# Designing a minibinder against a Methylorubrum response regulator

A phenylalanine, flanked in sequence by a cysteine and a leucine, is the largest aromatic residue on an early helix of this target, a response regulator transcription factor from Methylorubrum. The sequence may cover only one domain of the protein.

Target: MPLFPSSLIYVVDDDPAVLHSTCFLFESAGHRAVAFASGEACLTAFPGPSPAVVLLDQIMPGLDGIEVFVRLRHLDPRVPVVLVTGHPNPSIRRRAHAAGIFLVEKPLALDDLSGLIAAGRNDRERLWSGEE

Starting binder, 63 residues: MSKLDNIEYESPSEEKYFQLNFVRFLELKALEMGVKKFSEKQLEDTTEEFVERAKKFHPIFNQ

Predicted starting complex, target first:
């Protein structure tokens, strides 16, 4: 039996190895993953199907993750977004906190999958504190 | 495992994420099967499944 109900996941990262790895992980777990190599590419998918979560890299050429998040909020205010970074630092943590966006460190672990999708299905403010 | 030893990676980053995904895939399949350890046949079958699925997502299998 599948471990999770199938969900639509958007993955946004300028590193092809990360895109392929993350999409593989979610699809192996029974979800559908769509890869975007830039924030701009991701934004063109809206309006459109509503993903259960957008996994959004913070450090990218062009628009950074928080800039993309702000624009996503105007395009579809219900879309859950998780900020993902391989280079966490206090400045990124402060910006993510101020924007109200949950921050996760790369590479993603298997244990992160259920929490990320559950956070996307719940519109409550338990995202950053609600790890069960 | 010997099937994975013959892979020529284009970069250290590609190798890192490919190997990470193999470990993640084994963990996922063990969880689905409800087992803590694979038999030799289960490991062989799971490795073959990983390689087939990875062809879609890893450039080293796009040839």

Every structure and outcome here comes from computational prediction, and no binding has been measured in an experiment. A script chooses the edits, always in the binder, and each trial is compared with the incumbent, the best design so far. The starting binder is the first incumbent, and the prediction cannot place it on the target with confidence.

## Trial 1: L20D, L28M, R53H

With L20D, L28M and R53H, the design is inferior by the score. The binder's first helix trades one leucine for an acid and another for methionine, while its second trades arginine for histidine. Neither version docks reliably, so contacts cannot explain the decline.

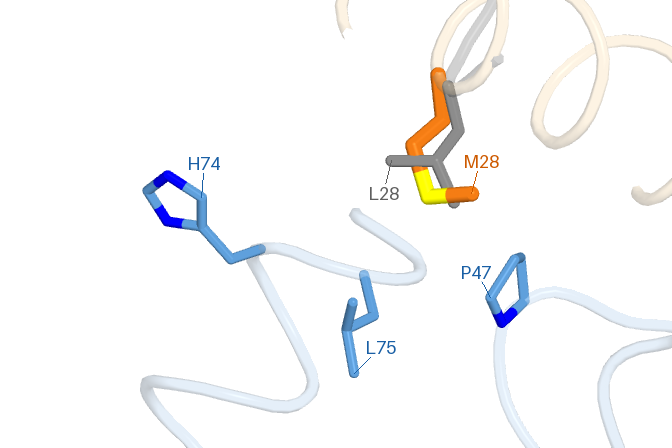
L28M near target P47, H74 and L75, with the old binder overlaid on the new pose, the old side chain gray, the new one orange and target residues blue. In every panel, a dashed line is a polar contact in that particular model; only those that persist from model to model count as bonds in the text.

## Trial 2: N21Q, R24V

N21Q and R24V together are inferior by the score. On the binder's first helix, an amide grows longer and a flexible, charged residue becomes small and hydrophobic. Placement remains uncertain, and the starting design stays.

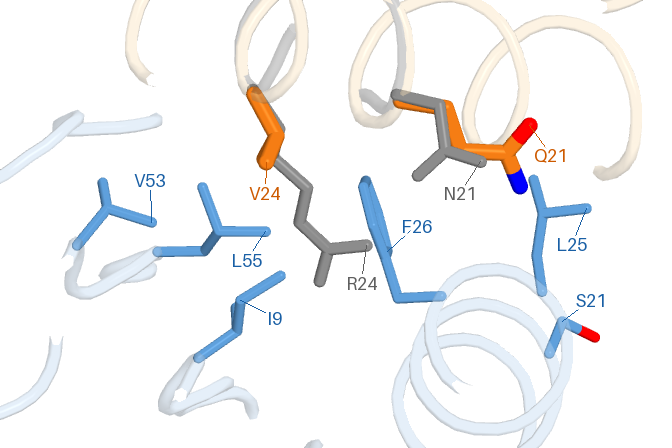
R24V and N21Q near target S21, L25 and F26, with the old binder overlaid on the new pose.

## Trial 3: F22Y, L31K, H58F

The score is about level after F22Y, L31K and H58F. The first helix gains a hydroxyl and a charge, and the binder's closing loop gains a nonpolar ring. No dependable interface emerges, and none of the edits is kept.

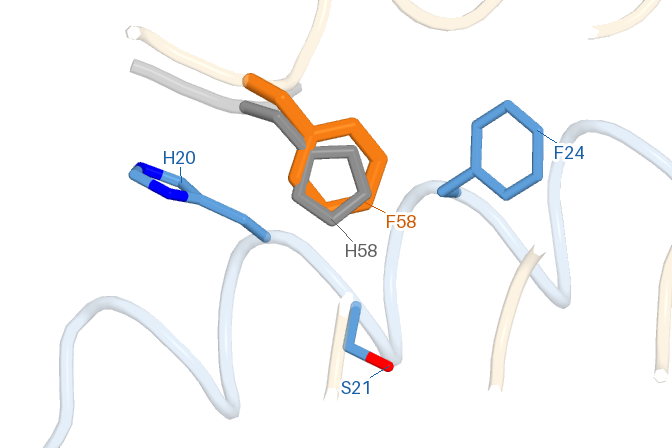
H58F with target H20, S21 and F24.

## Trial 4: S11T, K16Y, N21S

S11T, K16Y and N21S give a design that is superior by the score. The binder now has a defined position. Its Y16 rests against target P107, a familiar pairing of an aromatic face with a proline ring. Its S21 hydrogen-bonds to the target's own S21 and touches target F24, while binder T11, in a loop, makes no lasting contact.

A short serine may let the two helices approach closely while the tyrosine holds the target's loop, though neither edit is tested alone. All three edits enter the new incumbent.

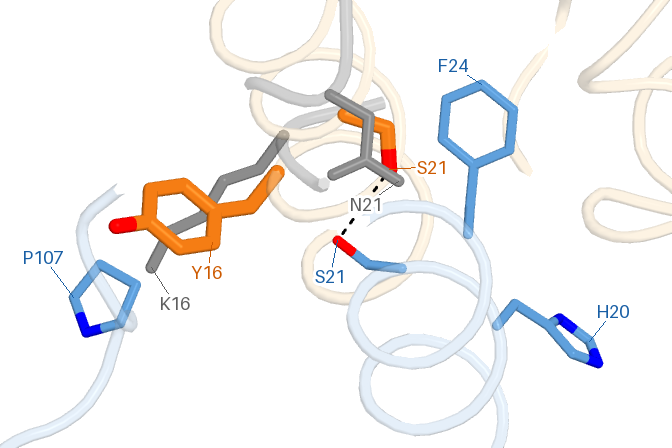
N21S and K16Y with target H20, S21, F24 and P107.

## Trial 5: Y16I, S21D, R53L

By the score, Y16I, S21D and R53L are far inferior, and the pose becomes uncertain. Isoleucine removes the ring that meets target P107, and aspartate puts a charge where serine fits beside target S21 and F24. Either could be costly. Binder R53 only grazes target F24, E27 and S28, making it a less obvious cause.

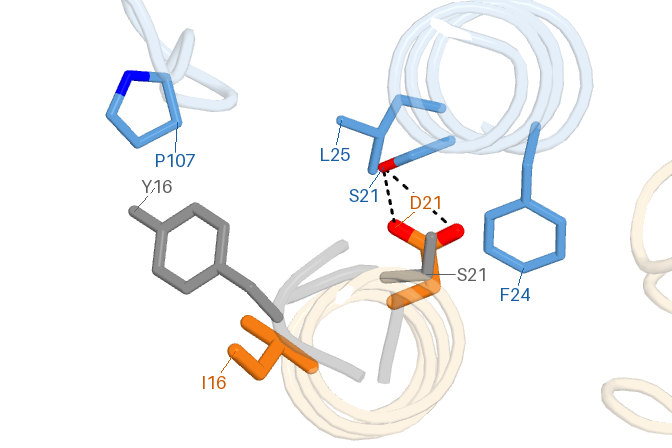
S21D and Y16I with target S21, F24, L25 and P107.

## Trial 6: Y17K, E52K, F57R

The variant carrying Y17K, E52K and F57R is far inferior by the score. In the incumbent, binder Y17 covers target A17, V18 and S21, and binder F57 lies against target C23, F24 and E27. Their backbones also hydrogen-bond to target S21 and H20, respectively. Replacing both rings with positive charges probably strips nonpolar cover from the target helix, and no reliable docking remains. Binder E52 has no regular partner to lose.

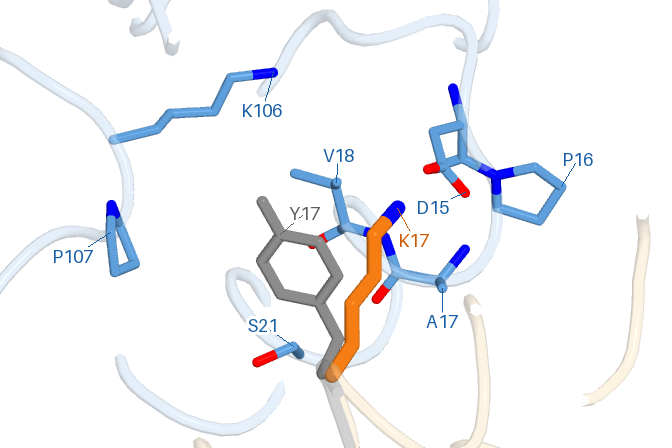
Y17K near target A17, V18 and S21, with the variant overlaid on the earlier pose.

## Trial 7: Y16K, E44D, H58F

Y16K, E44D and H58F prove inferior by the score. Restoring lysine at binder position 16 removes the ring against target P107, and the placement is again uncertain, which fits a role for that tyrosine. However, binder H58, which touches target H20 and S21, changes too. Binder E44 has no consistent contact.

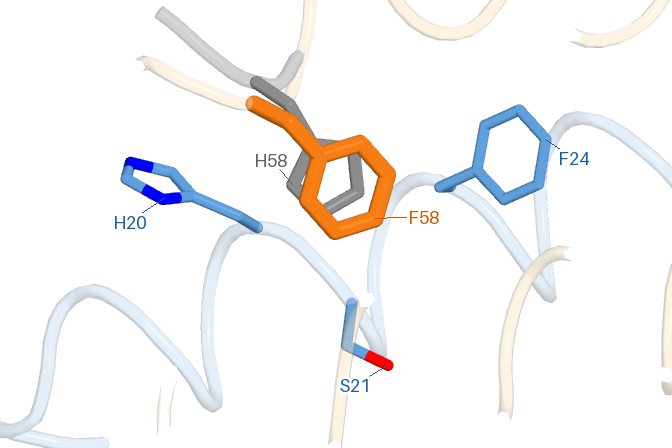
H58F beside target H20, S21 and F24.

## Trial 8: Y17F, L20F

The pair Y17F and L20F is inferior by the score. The ring over target A17, V18 and S21 loses its hydroxyl, and the leucine against target P107 becomes a broader, stiffer phenylalanine. Both changes are chemically mild, yet the pose is no longer dependable. The old contacts do not show which is responsible.

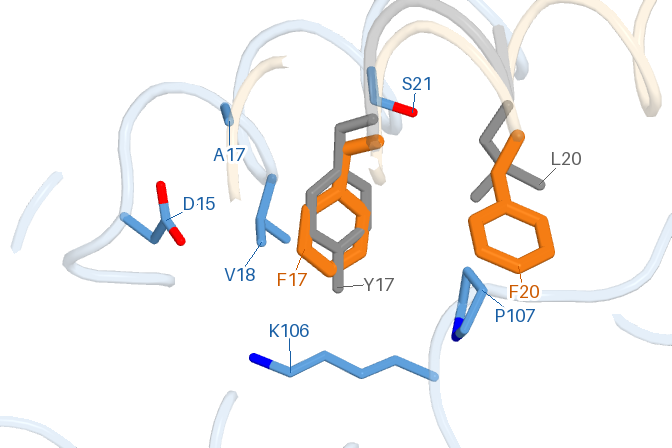
Y17F and L20F with target A17, V18, S21 and P107.

## Trial 9: Y17Q, L20H

Changing the same positions by Y17Q and L20H leaves the design far inferior by the score, without a trustworthy pose. Glutamine and histidine are more polar than the residues they replace. They are probably poorer partners for the hydrocarbon surfaces of target A17, V18 and P107.

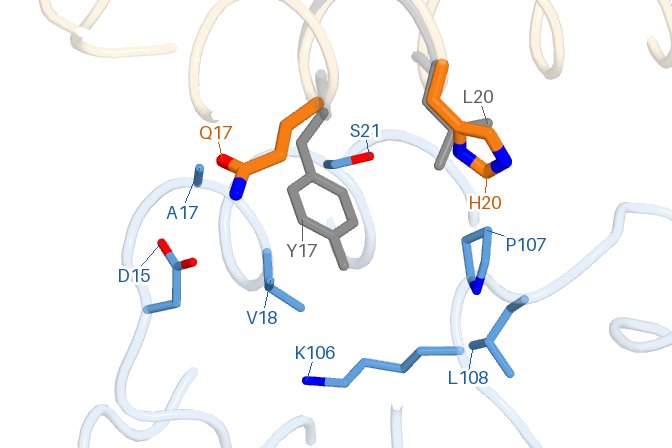
Y17Q and L20H near target A17, V18 and P107, with the variant overlaid on the earlier pose.

## Trial 10: L31I, F50L, F57Y

L31I, F50L and F57Y rank as far inferior by the score. In the incumbent, binder L31 touches target L3, while binder F50 and F57 both meet target F24 from the second helix. Leucine shrinks one of those rings and tyrosine adds a hydroxyl to the other. The loss of reliable docking suggests a fit sensitive to shape, though the three edits cannot be separated.

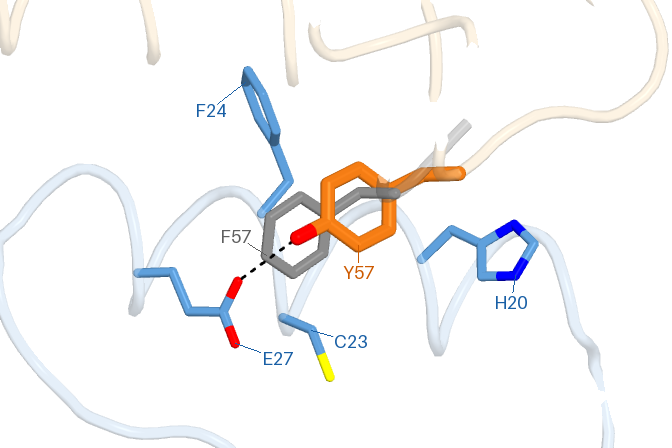
F57Y with target H20, C23, F24 and E27.

## Trial 11: E14M, Y17K, P59A

With E14M, Y17K and P59A, the result is far inferior by the score, and the binder's position is unresolved. Binder E14 only brushes target A17, and binder P59 leans on target H20. Y17K is shared with trial 6, so losing the ring over target A17 and V18 is a reasonable suspect, although removing proline may also loosen the binder's loop.

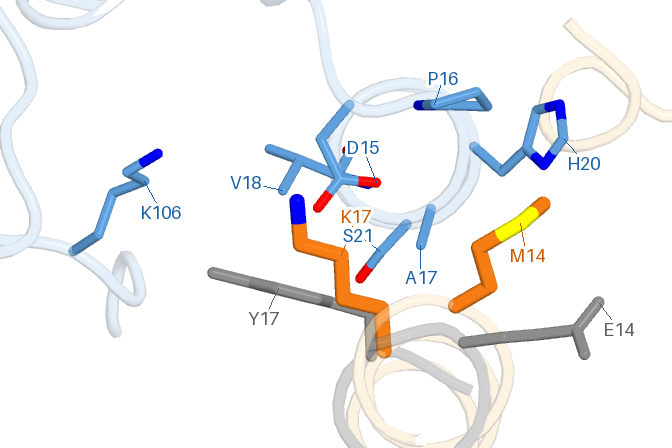
Y17K and E14M near target A17, V18 and H20, with the variant overlaid on the earlier pose.

## Trial 12: R24K, F25L, P59F

The combination of R24K, F25L and P59F is far inferior by the score. Before the edits, binder R24 touches target L25 and hydrogen-bonds to the backbone of target L108, binder F25 meets target F24 and S28, and binder P59 meets target H20. Afterward, no placement is dependable. Less cover for target F24 or a bulky ring in the loop could account for this, as could the change to lysine.

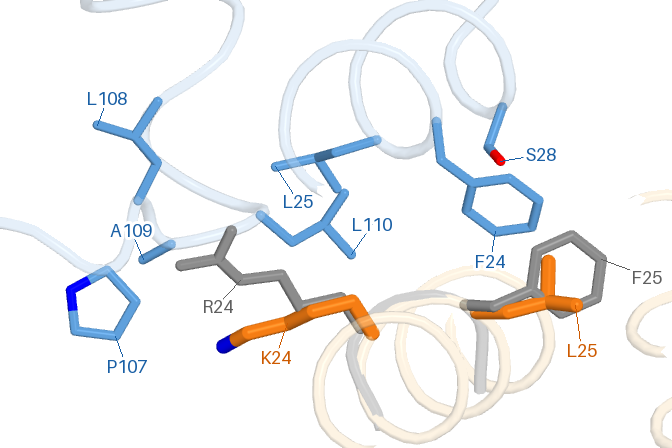
R24K and F25L with target F24, L25, S28 and L108.

## Trial 13: L20E, R53L, H58F

L20E, R53L and H58F come out inferior by the score. The binder still docks, with its L53 against target F24 and S28, and its F58 adding target F24 to the histidine's contacts with H20 and S21. Binder E14 also settles against target A17 and hydrogen-bonds to target H20.

However, binder E20 gives up the leucine's contact with target P107, and target S21 loses its hydrogen bonds to binder S21 and the backbone of binder Y17. These losses appear to outweigh the gains, and an acid is a plausible mismatch for the nonpolar proline.

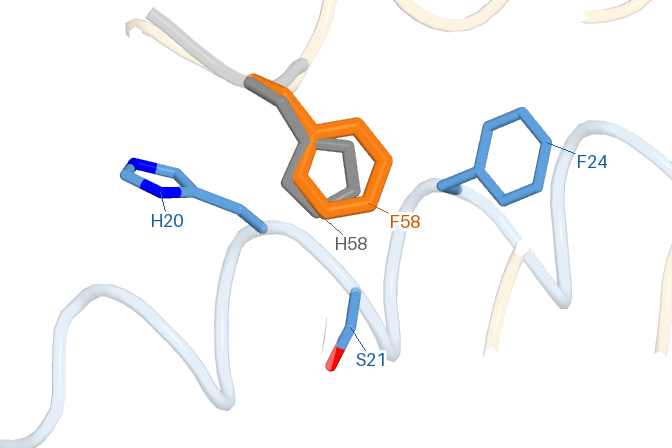
H58F alongside target H20, S21 and F24.

## Trial 14: L20F, S21R

By the score, L20F with S21R is far inferior, and the prediction no longer settles on a pose. Phenylalanine again replaces the leucine at target P107. Arginine is much longer than the serine that sits against target S21 and F24, so it probably crowds the gap between the helices.

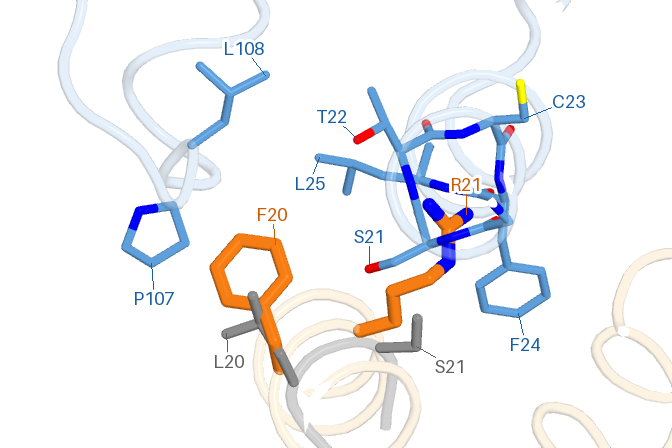
S21R and L20F near target S21, F24 and P107, with the variant overlaid on the earlier pose.

## Trial 15: M1L, H58F

M1L and H58F make the design far superior by the score. Binder position 1 has no persistent contact before or after. Binder F58 keeps the histidine's contacts with target H20 and S21 and also reaches target F24, plausibly extending the nonpolar cluster around that ring.

H58F is the likelier contributor, but it is not isolated. It brings no overall gain in trials 3, 7 and 13, perhaps because the other edits or the unsettled starting design mask it. Both edits join the incumbent.

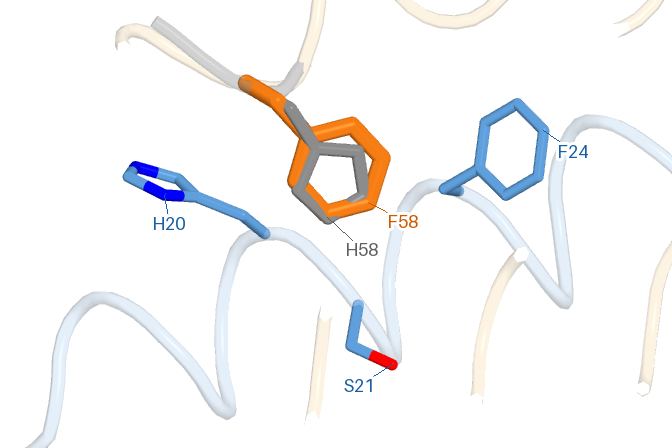
H58F and the neighboring target residues H20, S21 and F24.

## Trial 16: Y17G, A54F

Y17G and A54F are far inferior by the score, with docking now uncertain. Glycine removes the side chain covering target A17, V18 and S21, and tends to weaken a helix. Binder A54 lightly touches target F24, where a phenylalanine may have no room among the rings already present.

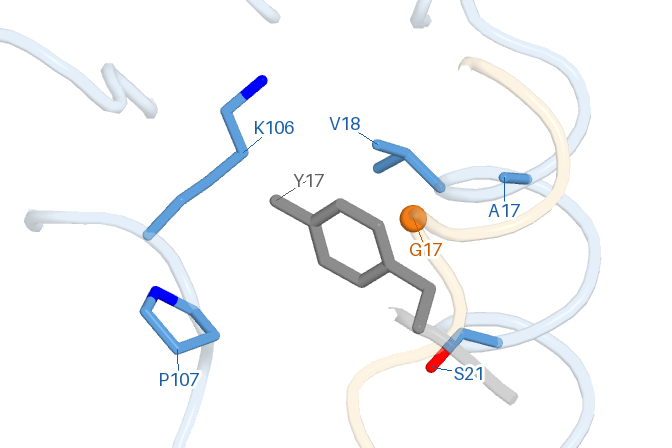
Y17G near target A17, V18 and S21, with the variant overlaid on the earlier pose.

## Trial 17: E10K, F22Y, R24V

The design with E10K, F22Y and R24V is superior by the score. Binder positions 10 and 22 make no sustained target contact in either form. At position 24, arginine's hydrogen bond to the backbone of target L108 and its contact with target A109 give way to valine's contacts with target L25 and L110.

A compact hydrophobic group suits those leucines and may explain the gain, though the other edits could act indirectly. R24V also appears in the inferior variant of trial 2, so any benefit seems to depend on its surroundings. All three edits are carried forward.

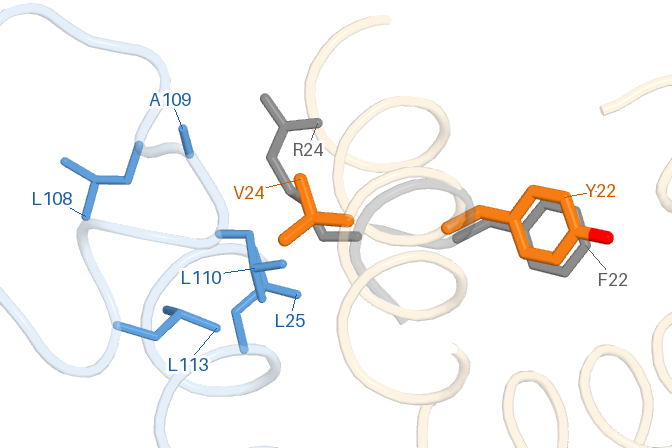
R24V and F22Y with target L25, L108, A109 and L110.

## Trial 18: E14S, S21W, L28V

After E14S, S21W and L28V, the design is far inferior by the score and cannot be placed reliably. Tryptophan is probably too large for the serine's spot against target S21 and F24. Valine also shortens binder L28, which reaches target S28, A29 and L110. Binder E14 has only a marginal contact with target A17 to lose.

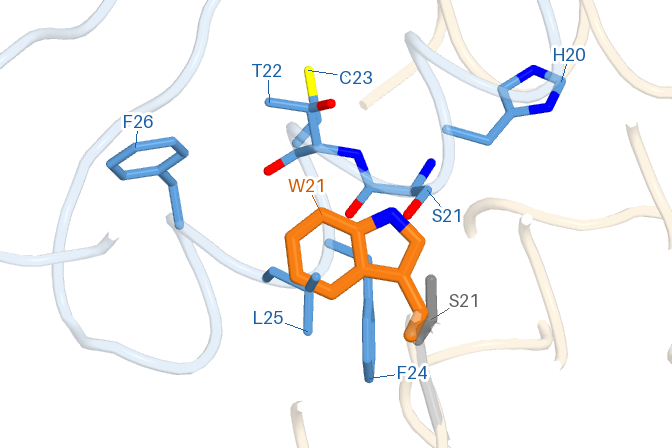
S21W near target H20, S21, F24 and L25, with the variant overlaid on the earlier pose.

## Trial 19: Y17F, L20Y

Y17F and L20Y leave the score essentially unchanged. Binder F17 keeps the contacts with target A17, V18 and S21 and adds P107. Binder Y20 stays against target P107, reaches target L108 and hydrogen-bonds to its backbone. The hydroxyl at position 17 thus looks dispensable here, and position 20 can hold a ring. The added contacts bring no clear advantage, so the incumbent stays.

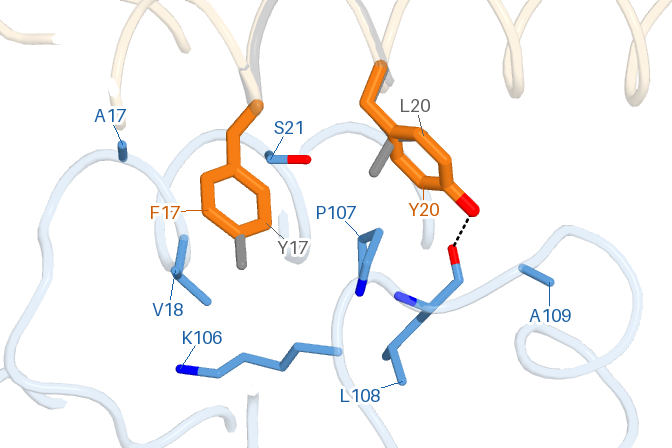
Y17F and L20Y with target A17, V18, S21, P107 and L108.

## The final design

The best design comes from trial 17 and carries M1L, E10K, S11T, K16Y, N21S, F22Y, R24V and H58F. It is far superior to the start by the score, and its interface is predicted with confidence.

Final binder: LSKLDNIEYKTPSEEYYFQLSYVVFLELKALEMGVKKFSEKQLEDTTEEFVERAKKFFPIFNQ

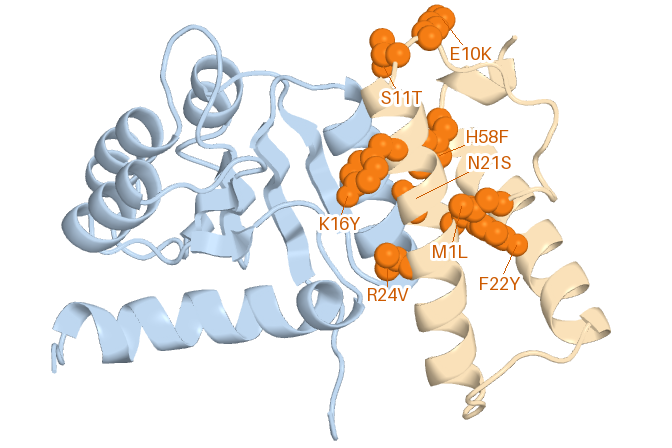
The whole final complex, with the target pale blue, the binder pale orange and the side chains that differ from the start as orange spheres.

## What this target wants

The predictions favor a nonpolar enclosure for target F24, supplied by binder F25, F50, F57 and F58 together with the small A54. Binder F57 extends this cover to target C23 and E27, while binder F58 and P59 meet target H20. Beside the cluster, binder position 21 appears to need a small polar residue that can hydrogen-bond to target S21. On the docked design, variants with aspartate, arginine or tryptophan there are all far inferior.

Along the binder's first helix, the predictions favor an aromatic ring at position 17 over target A17 and V18, and tyrosine at 16 with leucine or tyrosine at 20 against target P107. Binder V24 and L28 provide aliphatic contacts to target L25, A29 and L110, and binder S13 adds a hydrogen bond to target D15.

The changes to avoid are charges at binder positions 16, 17, 20 and 57, loss of the ring at 17, extra bulk at 21 or 54, and smaller side chains at 25 or 50. Because every trial combines edits, these are inferred preferences, best supported at positions 17 and 21, where several different replacements point the same way.